# Nanobody substitutions against an RNA-binding S4 domain-containing protein

The target is an RNA-binding S4 domain-containing protein from Cytophagales, or possibly one domain of it.

Target sequence: MENYQYLQPETQKRYLWIKTLMEVFKLKADEEYIELNNLLKAFGWVATGGEAKIRIDQGEVTVNGEVETRRRKKMRTGDTVLFEDMKGKVE

Starting nanobody, numbered sequentially along the chain: EVQLLESGGGLVQPGGSLRLSCAASGFNFRYSIMSWVRQAPGKGPEWVSGISALKGIIYYARSVEGRFTISRDNSKNTLYLQMNSLRAEDTAVYYCAKFSLGYSDDESDVEEHRGQGTLVTVSS

Predicted starting complex, target first:
Amino acid sequence: MENYQYLQPETQKRYLWIKTLMEVFKLKADEEYIELNNLLKAFGWVATGGEAKIRIDQGEVTVNGEVETRRRKKMRTGDTVLFEDMKGKVE
Amino acid sequence: EVQLLESGGGLVQPGGSLRLSCAASGFNFRYSIMSWVRQAPGKGPEWVSGISALKGIIYYARSVEGRFTISRDNSKNTLYLQMNSLRAEDTAVYYCAKFSLGYSDDESDVEEHRGQGTLVTVSS
């Protein structure tokens, strides 16, 4: 039986710290959604709508665990978005 | 295809300083969470410091806070660790590390990539 004395990685600390980096976009009371391209701009992850379009079209954006290529995907309460190492949630 | 190359290690006396560099390629450096991890002989890896994408939010392990400074130069795809007031217990191989985030909130793992490391020896 192999010995389980692996030196413990500090992955739990890193994971918890990474979770504190998640950004939150709060929909207004009269908003049902924000379009994905606008959400990326709202987070400051892209400088322009044109950049948002390119990144989404090229499959660089993941919504709810799946690549999303629809620029105007309606993002609603509970939806998550990942672009590179930046993660966000709509509330 | 992620490539990370650490440099700047060496022999230094207690109280001295070193600056580590990590040259990065094969990914979008400015959009990546970067870290320094060290491993002393016979011990597990220790997460020394991290820096977030874009906004540059920083983490330091308690053992190095106030002595070490992480920074990044996104125009040169380079991560740095300035180490001051070095102590014998800082002796370790230092690794530059990149994390790839998993999908959705129920993902528990973060994929880590790191280089071959650079040895820092703090000794009289």

All structures and changes in binding described here are computational predictions, not measurements.

## Round 1: Y59L/F99K

Y59L/F99K makes predicted binding much weaker than that of the starting design. Originally, binder Tyr59 in CDR2 rests against target Trp17, and binder Phe99 in CDR3 against target Arg14. The variant cannot be placed reliably. A lysine beside arginine may be repelled, but neither substitution is tested alone.

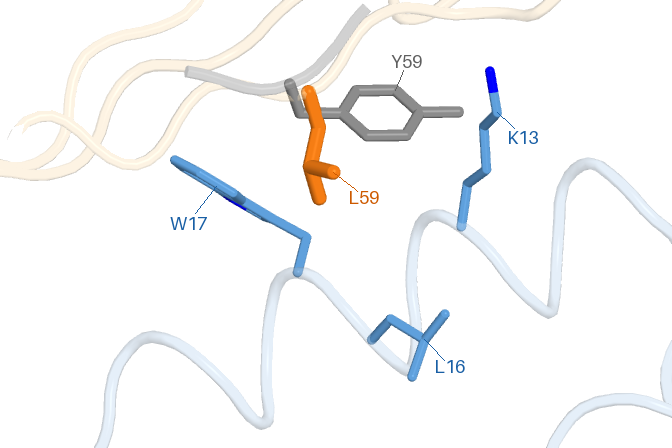
Y59L near target Lys13, Leu16 and Trp17, with the old side chain gray, the new one orange and target residues blue. Dashes in these pictures mark polar contacts in a single prediction; the description keeps to bonds found in a majority of the models.

## Round 2: I33K

I33K brings a large predicted loss. Binder Ile33 in CDR1 nestles against target Trp17, Leu21 and Asp85, and its backbone hydrogen-bonds to that aspartate. No dependable complex emerges with lysine, plausibly because a charge suits this largely hydrophobic site poorly.

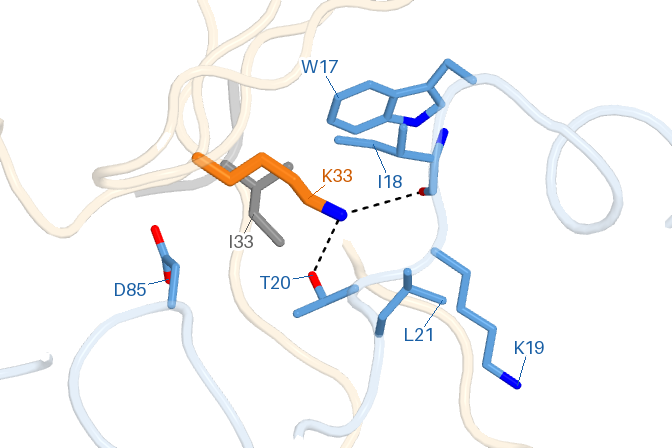
I33K among target residues including Trp17, Leu21 and Asp85.

## Round 3: S52T

S52T is predicted to impair binding severely. Binder Ser52 in CDR2 lies against target Leu21. Threonine adds only a methyl group, yet the binding geometry becomes uncertain, so branching next to the backbone may fit badly here.

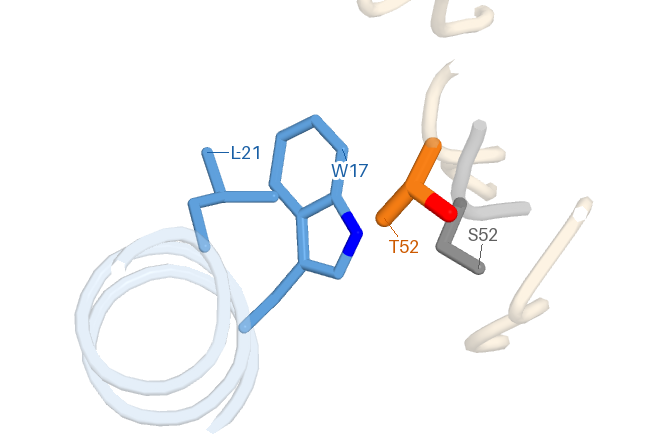
S52T beside target Trp17 and Leu21.

## Round 4: S52F

With S52F, predicted binding is reduced. The ring keeps the contact with target Leu21 and reaches target Met86. Binder Ser100 gains a hydrogen bond to target Asp85, but binder Tyr31 and Ile33 lose their backbone bonds to it, suggesting that the ring displaces CDR1. Phenylalanine costs less than threonine, so size alone cannot explain this position.

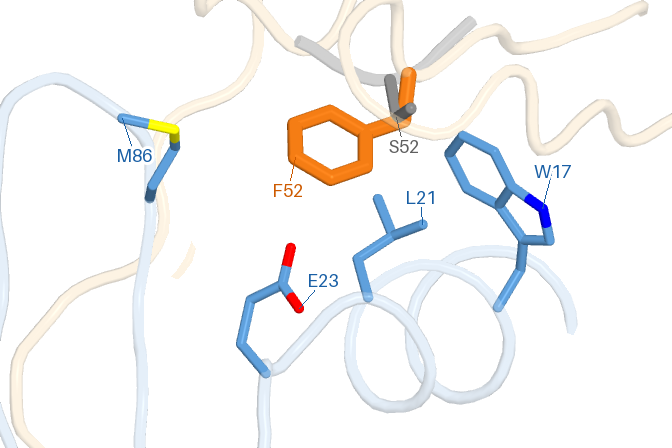
S52F with target Trp17, Leu21, Glu23 and Met86.

## Round 5: S32E/I51V

S32E/I51V is far inferior by the score. Binder Ser32 only grazes target Asp85, as binder Ile51 does target Trp17, and the variant has no trustworthy placement. Glutamate might repel the aspartate, or valine might alter the support beneath CDR2.

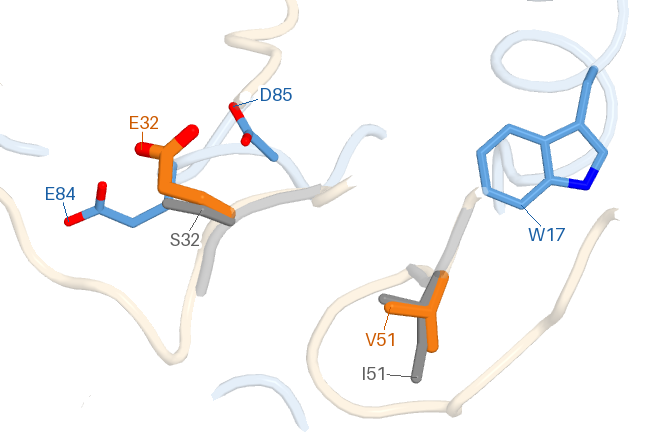
S32E/I51V laid onto the earlier design's pose, near target Trp17, Glu84 and Asp85.

## Round 6: N28R/I58L/G102F

Predicted binding is weaker with N28R/I58L/G102F. All three original residues are peripheral to the interface. Binder Arg28 forms salt bridges with target Glu60 and Glu84 but approaches the like charge of target Arg55, while the other new side chains make little contact. The binder shifts, separating its Lys55 from target Glu23 and its Ile57 from target Leu21. These losses may outweigh the new bridges.

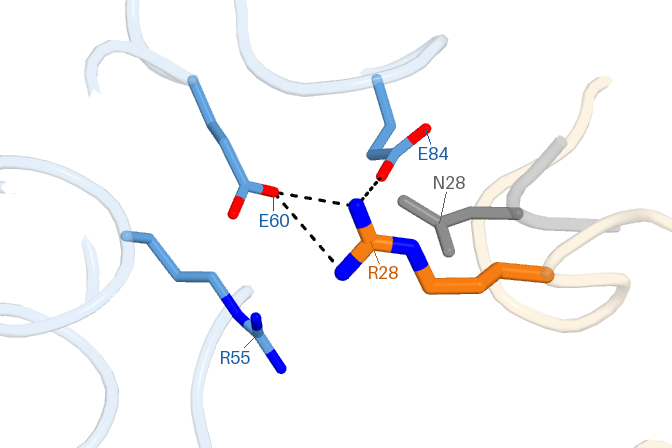
N28R near target Arg55, Glu60 and Glu84.

## Round 7: Y59H

Y59H yields a predicted gain and replaces the starting design as the running best. Binder His59 lies against target Trp17 just as tyrosine did. A smaller aromatic ring appears sufficient, though the contacts do not explain why it is favored.

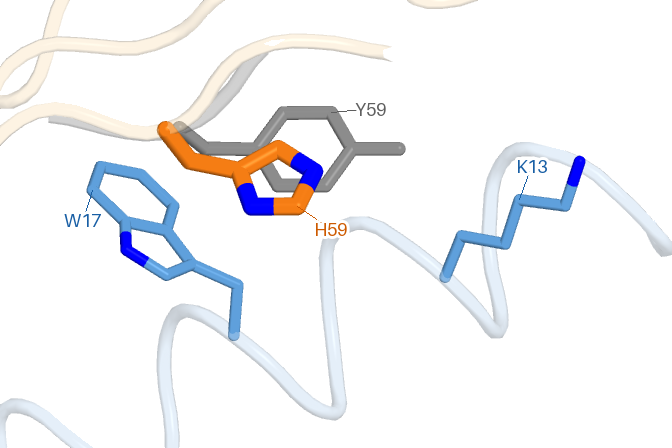
Y59H beside target Lys13 and Trp17.

## Round 8: I58T

Adding I58T greatly reduces predicted binding. Neither side chain at this CDR2 position holds a lasting contact with the target. Elsewhere, binder Phe99 gains target Trp17, but binder Ile33 and Ile101's counterpart here, Leu101, lose target Ile18, and binder Ile57 loses target Leu21. The isoleucine may help indirectly, by supporting the shape of the binding surface.

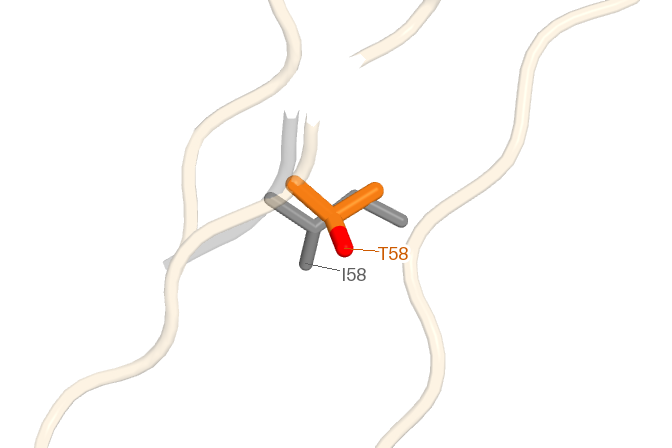
I58T, with no target residue near enough to be drawn.

## Round 9: K98N/Y103P

K98N/Y103P is predicted to improve binding, and both substitutions join Y59H in the running best. In CDR3, Asn98 gives up lysine's marginal contact with target Asp85. Binder Pro103 still meets target Gly65 but lacks tyrosine's contact with target Asn64 and backbone hydrogen bond to target Lys87, against which binder Leu101 now settles. Proline may restrain the loop usefully, although the gain belongs to the pair.

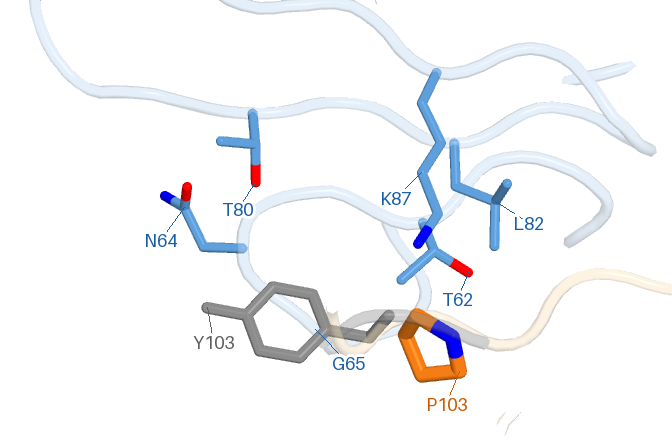
Y103P with target residues including Asn64, Gly65 and Lys87.

## Round 10: H59Y/F99L/E111H

Predicted binding is stronger with H59Y/F99L/E111H, which becomes the running best and retains K98N/Y103P. The restored binder Tyr59 stays on target Trp17. Binder Leu99 keeps target Arg14 but drops target Ile18, and binder position 111 has no stable contact before or after.

Binder Glu107 now hydrogen-bonds to target Thr11 and the backbone of target Gln12, while binder Gly102 loses its backbone bond to target Lys87. CDR3 may be better seated overall, but no single substitution can take the credit.

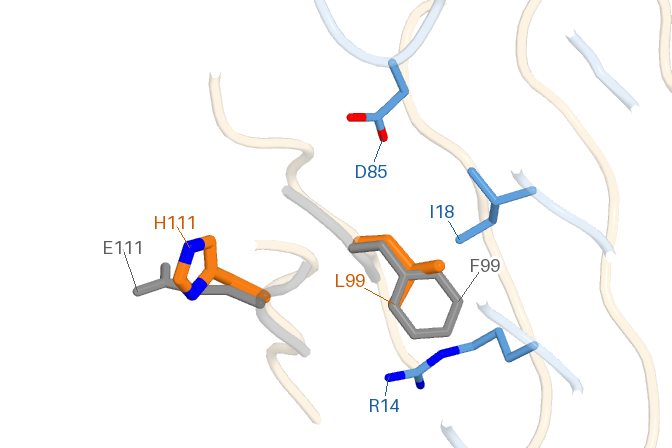
F99L and E111H with target Arg14, Ile18 and Asp85.

## Round 11: L99F/P103D/V110I

L99F/P103D/V110I gives a predicted loss. Binder Phe99 keeps target Arg14, binder Asp103 adds target Thr62 and a backbone bond to target Lys87, and binder Ile110 reaches target Tyr15 as well as Ile18. However, binder Glu107 loses its hydrogen bonds to target Thr11 and Gln12, which may matter more than the extra packing.

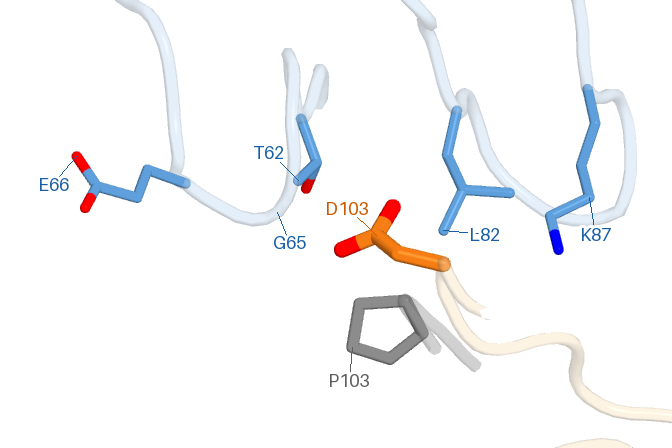
P103D with target residues including Thr62, Gly65 and Lys87.

## Round 12: N98K/H111R

N98K/H111R leaves predicted binding much weaker. Neither position previously engaged the target steadily. Binder Lys98 now forms a salt bridge with target Asp85, while binder Arg111 remains unengaged. The nanobody moves, costing its Tyr31 the backbone bond to target Asp85 and its Ser52 the contact with target Leu21. The new charge pair apparently cannot offset the rearrangement.

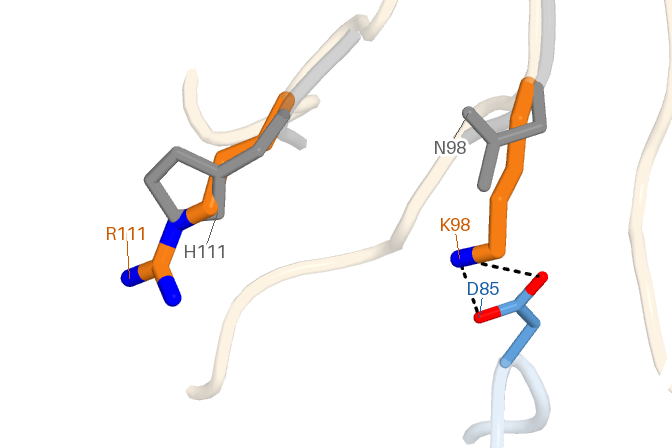
N98K/H111R and target Asp85, with the old binder laid onto the new pose.

## Round 13: A53Y/E107L

By the score, A53Y/E107L is far inferior to the running best. Binder Tyr53 touches target Met86, as alanine did. Binder Leu107 keeps target Tyr15, but its side chain cannot make glutamate's hydrogen bonds. The pose changes, and binder Tyr31 and Ile33 lose their backbone bonds to target Asp85. Added bulk, lost polarity or both could be responsible.

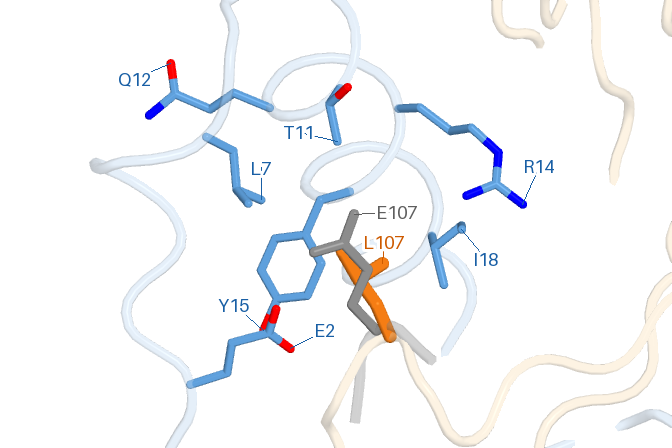
E107L with target residues including Thr11, Gln12 and Tyr15.

## Round 14: I33P

I33P sharply reduces predicted binding. Binder Pro33 preserves the packing against target Trp17 and Leu21, but the backbone bonds from binder positions 31 and 33 to target Asp85 disappear, along with some CDR2 contacts. Proline has no backbone amide hydrogen to donate, a likely reason why hydrophobic character is insufficient here.

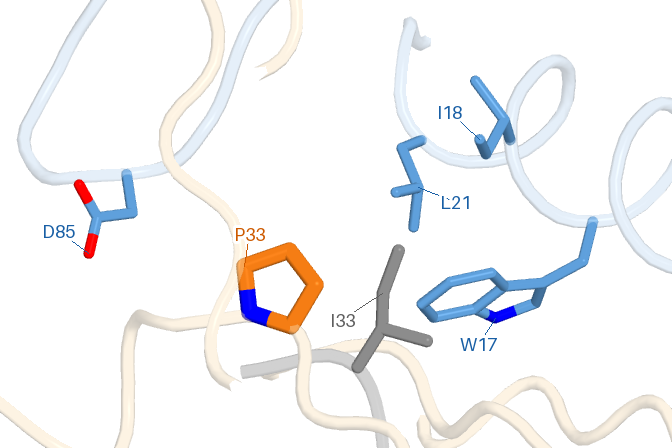
I33P among target Trp17, Ile18, Leu21 and Asp85.

## Round 15: K55R

K55R produces a large predicted loss. Binder Arg55 keeps lysine's salt bridge to target Glu23 and adds a hydrogen bond to the backbone of target Leu21. Elsewhere, binder Glu107 loses its bond to target Thr11. These modest changes do not account for so large an effect.

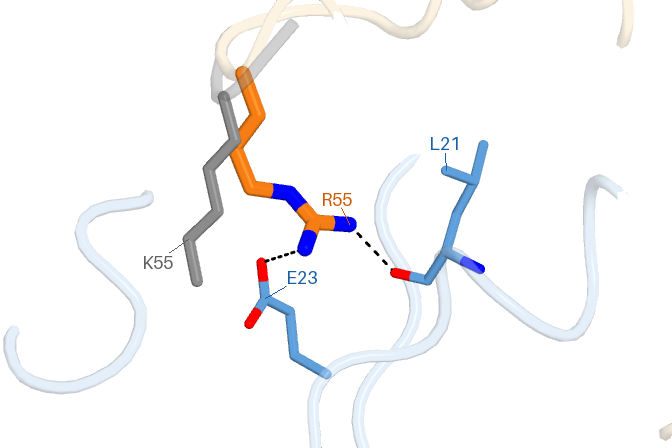
K55R beside target Leu21 and Glu23.

## Round 16: V110W

V110W is predicted to impair binding greatly. Binder Val110 touches target Ile18, and tryptophan extends that contact to target Tyr15. Meanwhile, binder Leu99 leaves target Arg14, and binder Leu101 loses both target Ile18 and its backbone bond to target Asp85. The bulky ring probably crowds its CDR3 neighbors out of place.

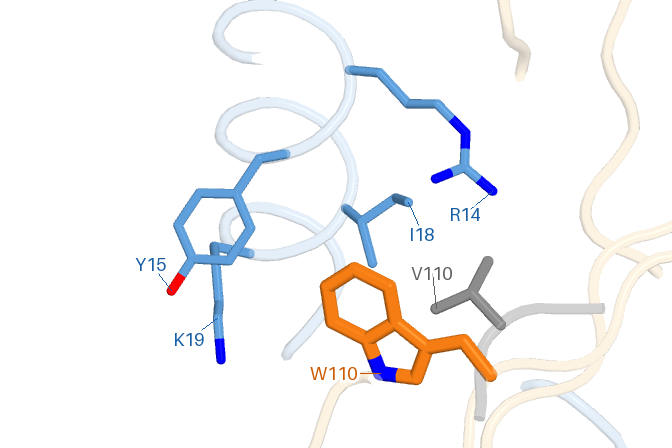
V110W with target Arg14, Tyr15, Ile18 and Lys19.

## Round 17: I51F/L101I/E107I

Predicted binding is far weaker with I51F/L101I/E107I. In the running best, binder Ile51 only brushes target Trp17, binder Leu101 contacts target Ile18, Asp85 and Lys87, and binder Glu107 bonds to target Thr11 and Gln12. The variant gives no reliable complex, so the effects of changed shape and lost polarity cannot be separated.

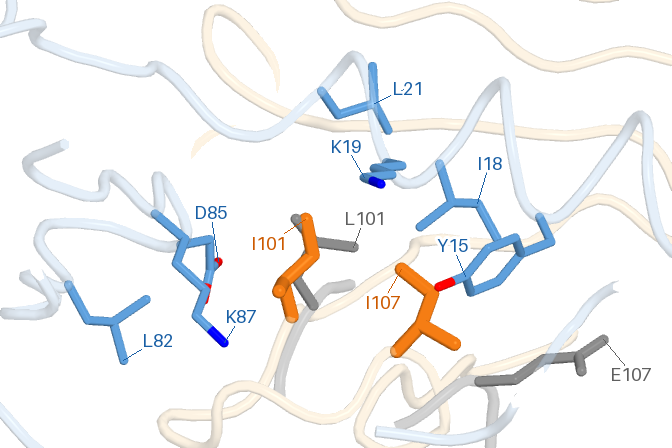
L101I and E107I with target residues including Tyr15, Ile18, Asp85 and Lys87.

## The overall best design

The best design comes from round 10 and carries K98N/F99L/Y103P/E111H, with position 59 back to tyrosine. Its interface is modelled with confidence, and its predicted binding is much stronger than at the start.

Final sequence: EVQLLESGGGLVQPGGSLRLSCAASGFNFRYSIMSWVRQAPGKGPEWVSGISALKGIIYYARSVEGRFTISRDNSKNTLYLQMNSLRAEDTAVYYCANLSLGPSDDESDVHEHRGQGTLVTVSS

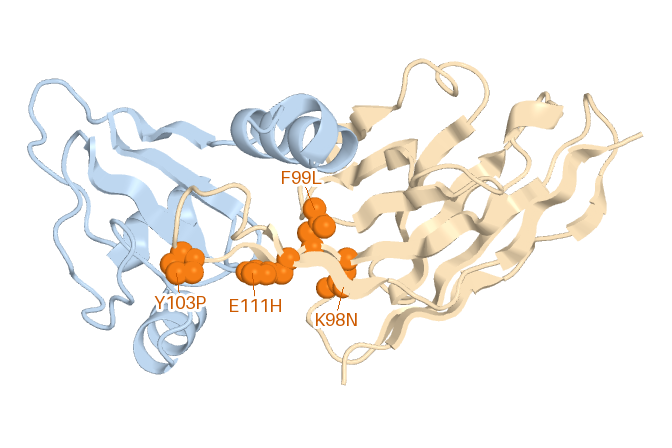
The final complex, with the target pale blue, the binder pale orange and side chains that differ from the start as orange spheres.

## What this target wants from a binder

The predictions favor hydrophobic coverage of the target helix bearing Trp17, Ile18 and Leu21. The binder supplies this through aliphatic Ile33, Ile57, Leu101 and Val110, framework Trp47, and a tyrosine or histidine ring at position 59. Binder Tyr31, Ala53 and Leu54 cover Met86 on a target strand.

They also favor a particular polar arrangement. Backbone hydrogen bonds run from binder positions 31, 33 and 101 to target Asp85, and binder Glu107 bonds to target Thr11 and Gln12. Binder Lys55, Asp105 and Glu112 pair with target Glu23, Lys87 and Arg14, respectively. The CDR3 substitutions in the final design are supported only as combinations.

On the binder, the predictions argue against lysine or proline at 33, threonine or phenylalanine in place of Ser52, arginine at 55, threonine at 58 and tryptophan at 110. Extra packing and new salt bridges repeatedly accompany predicted losses when established contacts give way, so a substitution is best judged by what happens across the whole interface.